An antibody Fv against an alphaproteobacterial helix-turn-helix protein

The binder covered a surface made of short helices, the loops beside them and part of the C-terminal tail. The target was a helix-turn-helix domain-containing protein from Alphaproteobacteria, possibly just one domain of it. All complexes were modeled, so structures and binding outcomes alike were predictions rather than measurements.

Target sequence: MTIREIFARNLRRLRHSRRLSQEKLAHLAGIDRTYVSSLERSVYSPTIDMVATLATILEVSPEDLLRADLAVAAPGETTREELFPS

Starting binder: VH: EVQLVESGGGLVQPGGSLRLSCAASEFTFSSLFMSWVRQAPGKGLEWVSVILNNGITYYADSVKGRFTISRDSSKNTLYLQMNSLRAEDTAVYYCARPSYSSDFDYWGQGTLVTVSS VL: DIQMTQPPSPLFASVGDRVTITCRASQSTLSRRAWYQQKPGKAPKLLIYKTSKLQSGVPSRFSGSGSETEFTLTISSLQPDDFATYYCQQHILLRITFGQGTKVEIK

Predicted complex (target, then binder):
Amino acid sequence: MTIREIFARNLRRLRHSRRLSQEKLAHLAGIDRTYVSSLERSVYSPTIDMVATLATILEVSPEDLLRADLAVAAPGETTREELFPS
Amino acid sequence: EVQLVESGGGLVQPGGSLRLSCAASEFTFSSLFMSWVRQAPGKGLEWVSVILNNGITYYADSVKGRFTISRDSSKNTLYLQMNSLRAEDTAVYYCARPSYSSDFDYWGQGTLVTVSS
Amino acid sequence: DIQMTQPPSPLFASVGDRVTITCRASQSTLSRRAWYQQKPGKAPKLLIYKTSKLQSGVPSRFSGSGSETEFTLTISSLQPDDFATYYCQQHILLRITFGQGTKVEIK
């Protein structure tokens, strides 16, 4: 997987885990929903600043969005220690 | 060594206005976000407001519509404009920022706001 | 709205004790948690972020854990420097909430 594909997957998984629509996430980040959709489909590479903004909203660190091994619970599941490995 | 220095606190009557400033040393405001957090005398911490790098702002319900957070990047200064002040706004006001991997790891020393007749 | 509740102050303990402070959210959340230490006349100091990660420069006797509505700060062997007030904090969709604080006092 490319780094862009890792980011897109992590973004989508974290958004679903937080029960956020693409529209709500876009609103919180001050961007268009179509841009969120494009990020989640690996169409665009985000700026470093955009990675930081999305990480803040999704309650992770910027590096977590770039980790290939990020564990994220499905929506509605209990948060567990393995979701934020040490 | 990052230093955050709050200023602008003082005594003000209910219904009055006050503007707080937070000056940053050695750094521009390049962090993910900046926040104001307050603490009433002898009480716990209460989050007040946040401003993101992209300019988006959020407020605690207790201050929404009365307080405005802003910044001037050219002066490395965060502001809190406080209008329609109430007795329950009496507190030490801290500015705080995160590093990239942690919540509020840099705090100022605080500035006291007293709202009293 | 979501509230964070901690044990009533004070919590009495002796040097060497294992101290556990639990923070409860009023609703189930998936967000990260942080813990802060504050001594009189000083600004808070970050101890734990992301529920269980130790901030740089914080002694390893501090640890954090938790799930859904219940989060715990543990001091494995209390030291004299650890008598202070402890706050939990959560960060949900840019809304930040602190617990009311738990003061650890000498027994």

Numbering runs sequentially along each chain. Binder residues are marked heavy or light, and all others belong to the target. Each candidate was made from, and compared with, the best design so far, called the incumbent.

For the light L30S variant, predicted affinity held steady, and the incumbent stayed. In CDR-L1, the leucine had rested against target Thr79, whereas the smaller serine only grazed Arg18, Glu59 and Arg80. The pose shifted and light Leu93 reached Arg80 and Phe84, which may have offset the loss.

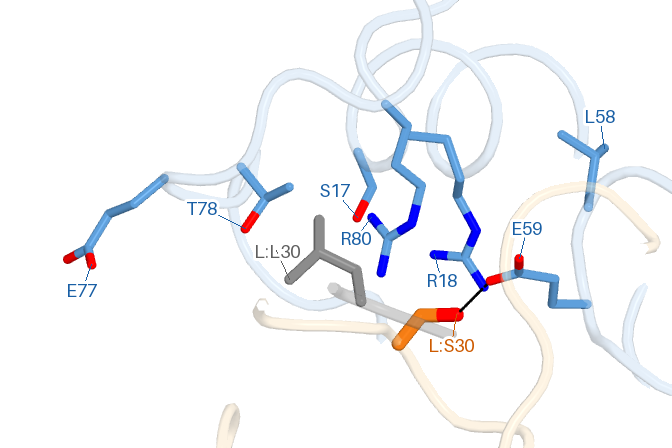
Light L30S near target Arg18, Glu59 and Arg80, with the old side chain gray, the new one orange and target residues blue. Each close-up shows one of several predicted models, with close polar atoms joined by dashes; the text goes by what most predictions agree on, which may be fewer bonds.

With light H91N, the binder was predicted to bind less tightly, and the candidate was dropped. The CDR-L3 histidine had only brushed target Thr56 and Glu59. The asparagine variant had no reliable pose, so contacts could not explain the decline.

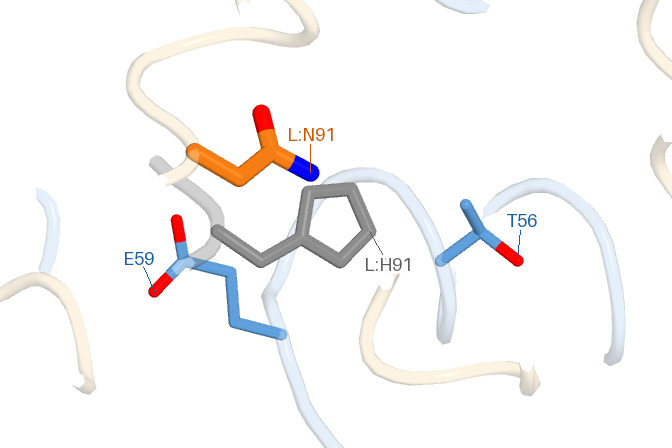
Light H91N beside target Thr56 and Glu59.

For this binder, heavy N54T helped predicted binding and gave a new incumbent. The CDR-H2 threonine kept asparagine's hydrogen bond to the target Ala29 backbone and also packed against that residue, plausibly through its methyl group. As the pose shifted, heavy Phe33 reached Thr53 and heavy Tyr100 made a backbone hydrogen bond with Thr56, while light Ile92 lost one with Glu59.

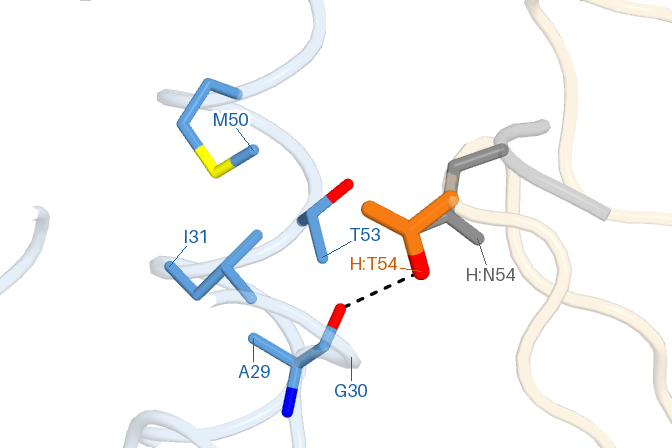
Heavy N54T beside target Ala29, Gly30 and Ile31.

What heavy L52P and heavy Y100D did together was sharply reduce predicted binding, and both were discarded. Heavy Leu52 in CDR-H2 had lightly touched target Leu28, Ala29 and Thr53. Heavy Tyr100 in CDR-H3 had lain against Pro62, besides its bond to Thr56. No dependable pose emerged. Proline restricts the backbone and aspartate replaces a ring with a charge, so either could have been responsible.

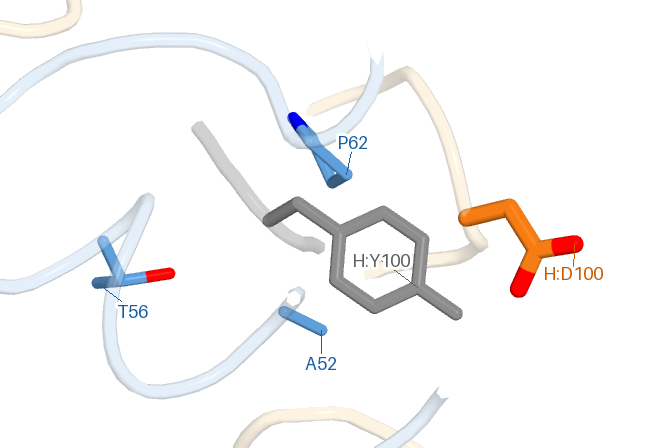
Heavy Y100D near target Ala52, Thr56 and Pro62, with the variant laid onto the earlier design's pose.

For the heavy Y58F variant, computed affinity was about the same, leaving the incumbent in place. Phenylalanine preserved this CDR-H2 position's packing on target Leu28 but lacked the hydroxyl that had bonded to its backbone. Heavy Tyr100 also lost its bond to Thr56. Neither bond seemed essential.

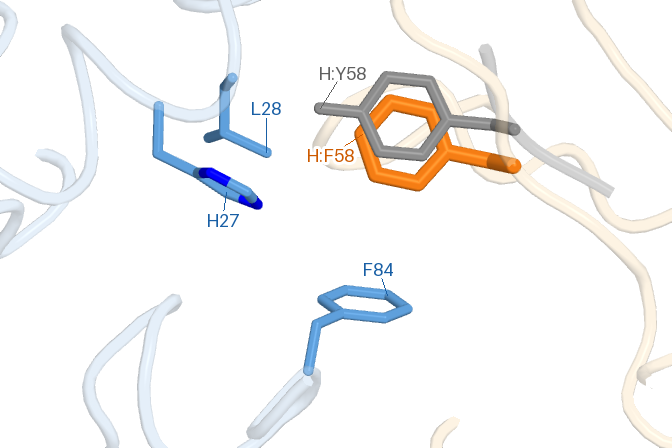
Heavy Y58F beside target His27 and Leu28.

With heavy N53K and light R95W, the modeled binder appeared to bind less tightly, and neither was kept. Heavy Asn53 in CDR-H2 had hydrogen-bonded to target Thr53, and light Arg95 in CDR-L3 had leaned on Phe84. Both replacements were bulkier, but the pose was too uncertain to show which mattered.

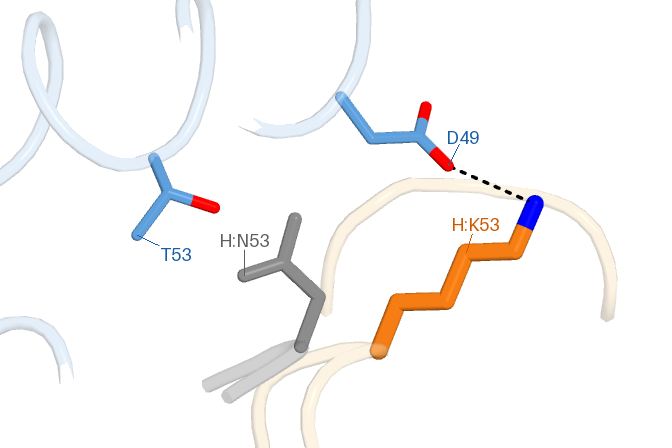
Heavy N53K near target Asp49 and Thr53.

Heavy S31R was predicted to be binding-neutral and was not adopted. An arginine in CDR-H1 could in principle have paired with target Asp49, but like the serine it made only glancing contact.

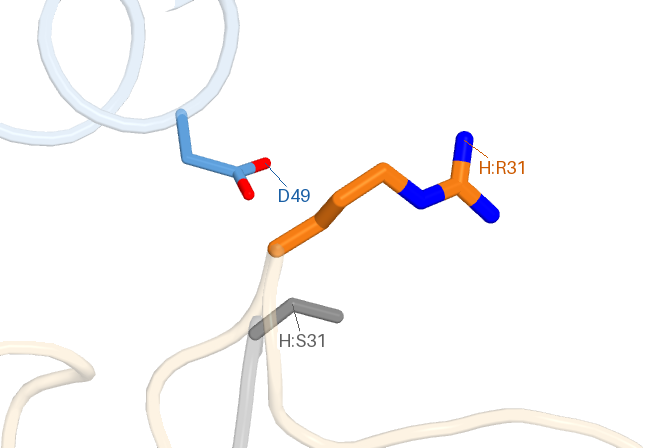
Heavy S31R near target Asp49.

What light S28R did was leave predicted binding as it was, so the incumbent stood. Neither side chain at this CDR-L1 position touched the target consistently. Elsewhere, light His91 gained packing on Glu59 while light Arg32 lost it on Val60.

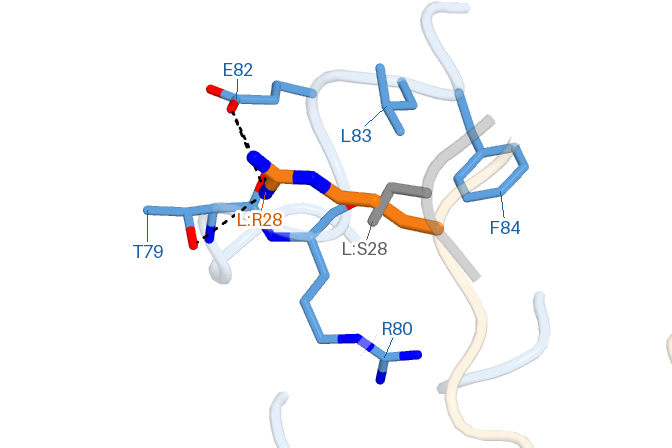
Light S28R with target Thr79, Arg80, Glu82, Leu83 and Phe84.

For the light K50R variant, predicted affinity held steady, and the lysine was retained. Arginine preserved the CDR-L2 salt bridge with target Glu63 but gave up a hydrogen bond to Ser61. Light Ser31 and light His91 gained packing on Glu59 and Thr56, respectively. Either positive side chain seemed to serve.

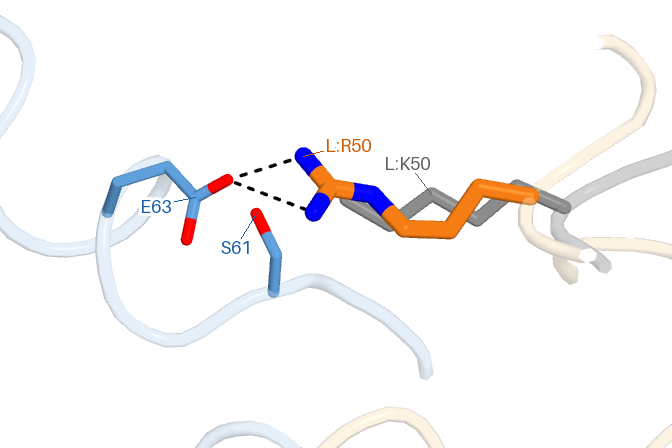
Light K50R beside target Ser61 and Glu63.

With heavy F33W and heavy S102R, the binder was predicted to bind far less tightly, and the pair was rejected. Heavy Phe33 in CDR-H1 had sat against target Thr53 and Thr56, while heavy Ser102 in CDR-H3 had skimmed Thr56. Larger side chains may have crowded this helix, but no trustworthy pose was available to confirm that or separate their effects.

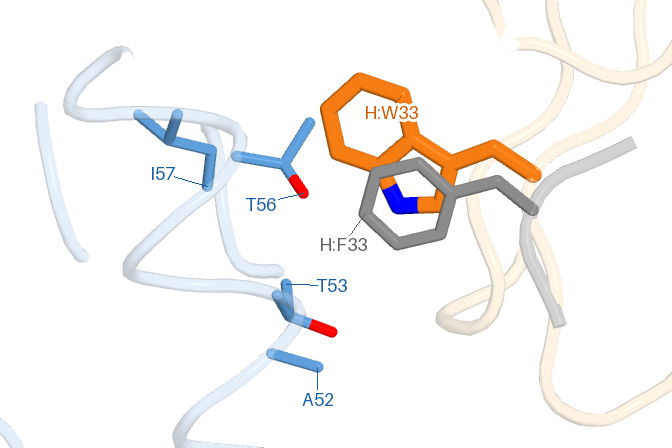
Heavy F33W near target Ala52, Thr53, Thr56 and Ile57.

For this binder, light H91Y and light I92R together helped predicted binding, and the candidate became the incumbent. Both original CDR-L3 residues had made only marginal contact. Light Tyr91 now packed on target Thr56 and Glu59 and hydrogen-bonded to the Thr56 backbone, while light Arg92 formed a salt bridge with Glu59. Light Ser31 also engaged the tail at Glu82 and Pro85, although heavy Tyr100 lost its bond to Thr56. A longer ring and a complementary charge plausibly suited this helix end, but the gain belonged to the pair.

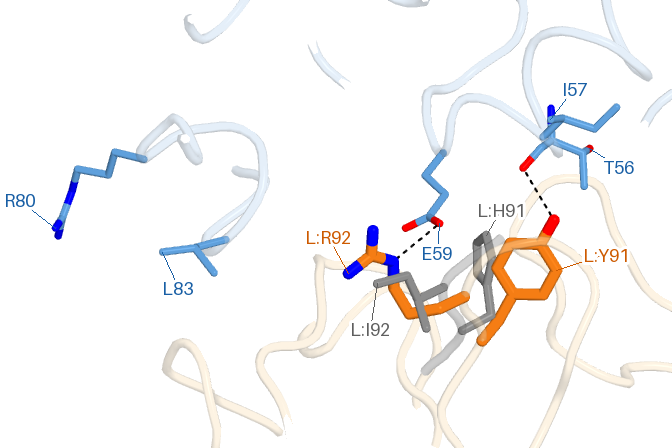
Light H91Y and light I92R near target Thr56, Ile57 and Glu59.

What heavy Y58H did was boost predicted binding, and it was carried forward. Histidine kept the hydrogen bond to the target Leu28 backbone and added packing that tyrosine lacked in this incumbent. Heavy Ile56 settled against Ala29 and light Leu93 against Leu20, though contacts with Glu59, Ser61 and Pro62 were lost. Since phenylalanine had been neutral, the benefit perhaps came from a smaller ring that could still hydrogen-bond.

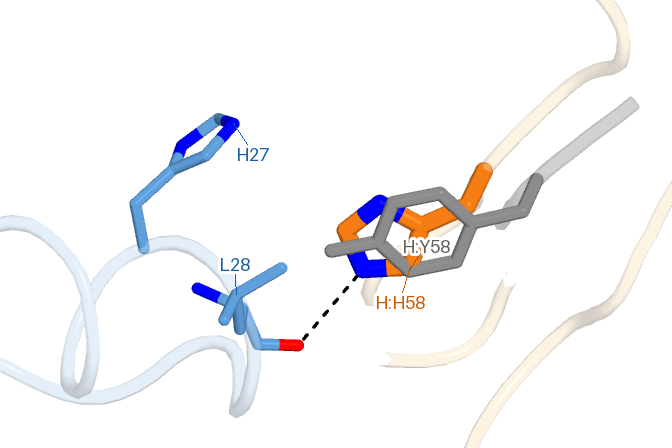
Heavy Y58H beside target His27 and Leu28.

For the heavy N53Q variant, predicted affinity declined, so asparagine stayed. The longer glutamine kept the hydrogen bond to target Thr53, added another to Thr56 and packed on Ala52. Heavy Tyr100 regained Pro62, but heavy Phe33 lost its packing on Thr53. The contacts did not clearly explain the decline, although the extra length may have disturbed the neighboring ring.

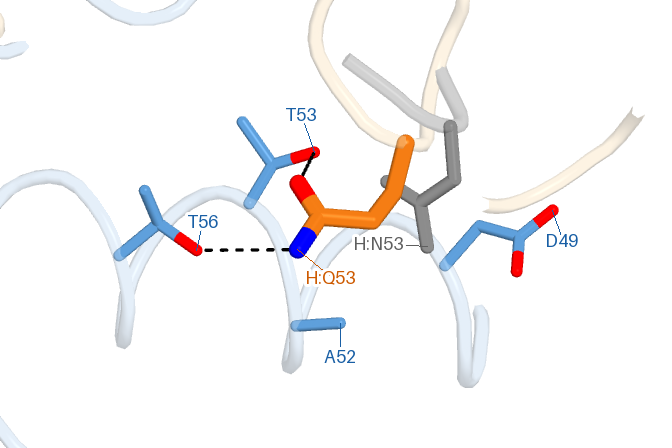
Heavy N53Q near target Ala52, Thr53 and Thr56, with the old binder laid onto the new pose.

With heavy T54R and light T51L, the modeled binder appeared to bind far less tightly, and the incumbent remained. Heavy Arg54 still bonded to the target Ala29 backbone but traded threonine's packing on Ala29 and Gly30 for Met50. In CDR-L2, light Leu51 lay against Phe84, whereas threonine had just brushed Leu83. Contacts changed on both chains, with heavy Phe33 again losing Thr53. Poorer packing at the Ala29 turn may have contributed, but neither substitution was tested alone.

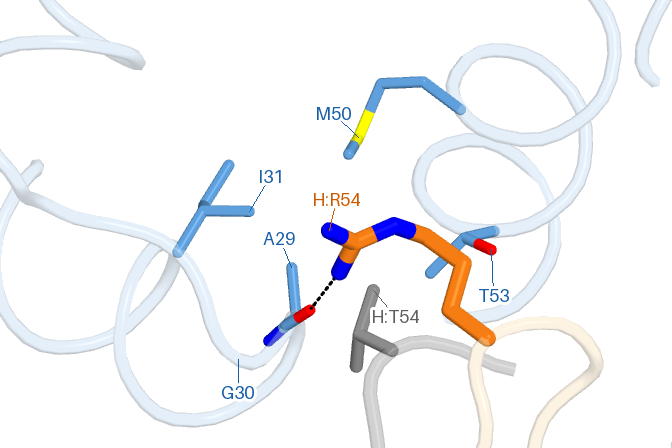
Heavy T54R near target Ala29, Gly30 and Met50.

Heavy S101G helped predicted binding and joined the incumbent. The CDR-H3 serine had made no lasting target contact, and glycine only grazed Thr56. Light Arg32 gained packing on Thr56, while heavy Asn53 lost its bond to Thr53 and heavy Tyr100 its contact with Ala52. Any benefit was probably indirect, perhaps from added room or loop flexibility.

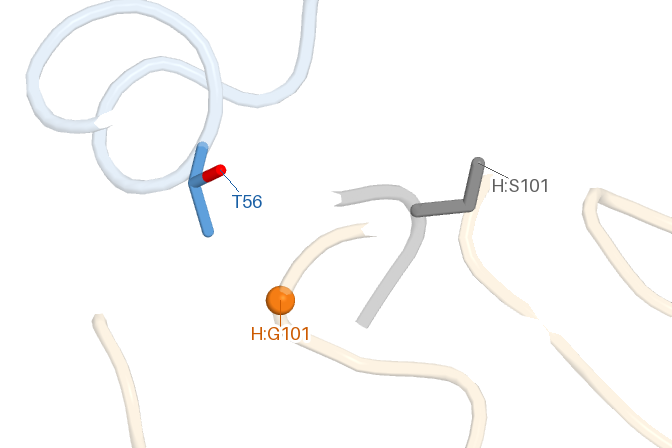
Heavy S101G near target Thr56, with the old binder laid onto the new pose.

What light R92Q did was greatly reduce predicted binding, so arginine was kept. Neutral glutamine lost the salt bridge and scarcely reached target Glu59, much like the original isoleucine. Light Leu30 also lost Glu59, and light Ser31 lost its hydrogen bonds to Glu82. This single change suggested that the charge pair helped hold the light chain in place.

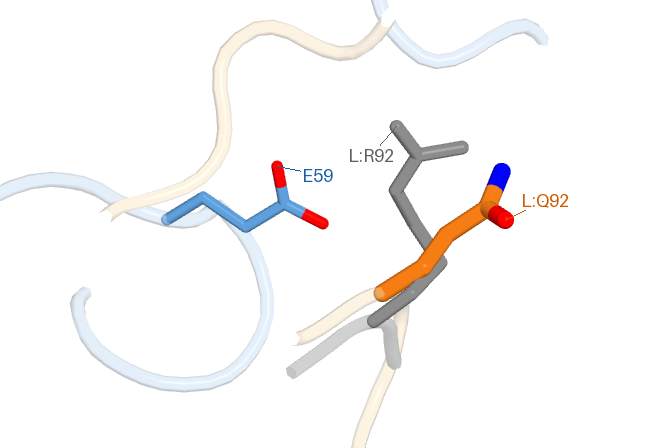
Light R92Q beside target Glu59.

The best design overall combined heavy N54T, Y58H and S101G with light H91Y and I92R. It was predicted to bind far better than the starting binder, with a confidently modeled interface.

Final binder: VH: EVQLVESGGGLVQPGGSLRLSCAASEFTFSSLFMSWVRQAPGKGLEWVSVILNTGITHYADSVKGRFTISRDSSKNTLYLQMNSLRAEDTAVYYCARPSYGSDFDYWGQGTLVTVSS VL: DIQMTQPPSPLFASVGDRVTITCRASQSTLSRRAWYQQKPGKAPKLLIYKTSKLQSGVPSRFSGSGSETEFTLTISSLQPDDFATYYCQQYRLLRITFGQGTKVEIK

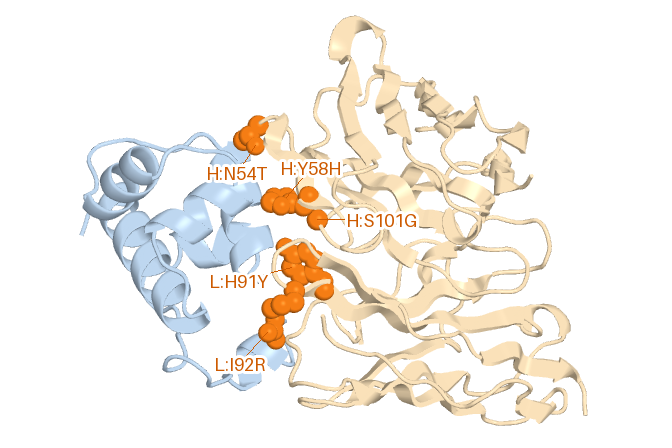
The whole final complex, with the target pale blue, the binder pale orange and side chains that differ from the start as orange spheres.

Around target Thr56 and Glu59, the predictions favored a positive side chain at light 92 to pair with the glutamate, alongside a tyrosine at light 91 that could pack and reach the backbone. At the Leu28 to Gly30 turn, they favored compact hydrogen-bonding residues, threonine at heavy 54 and histidine at heavy 58. Nonpolar packing supported both sites, with heavy Phe33 on Thr53 and Thr56, light Leu93 on Leu20 and Leu28, and light Leu94 on Leu28 and Ile57. Light Ser31 held the tail at Glu82, and glycine was preferred at heavy 101.

The predictions argued against removing the charge at light 92, placing asparagine at light 91 or lengthening heavy 53. Extra bulk at heavy 33, 54 and 102, proline at heavy 52 and aspartate at heavy 100 were also suspect, though each was tried only in a pair. Arginine without a firm partner, at heavy 31 or light 28, brought no predicted gain.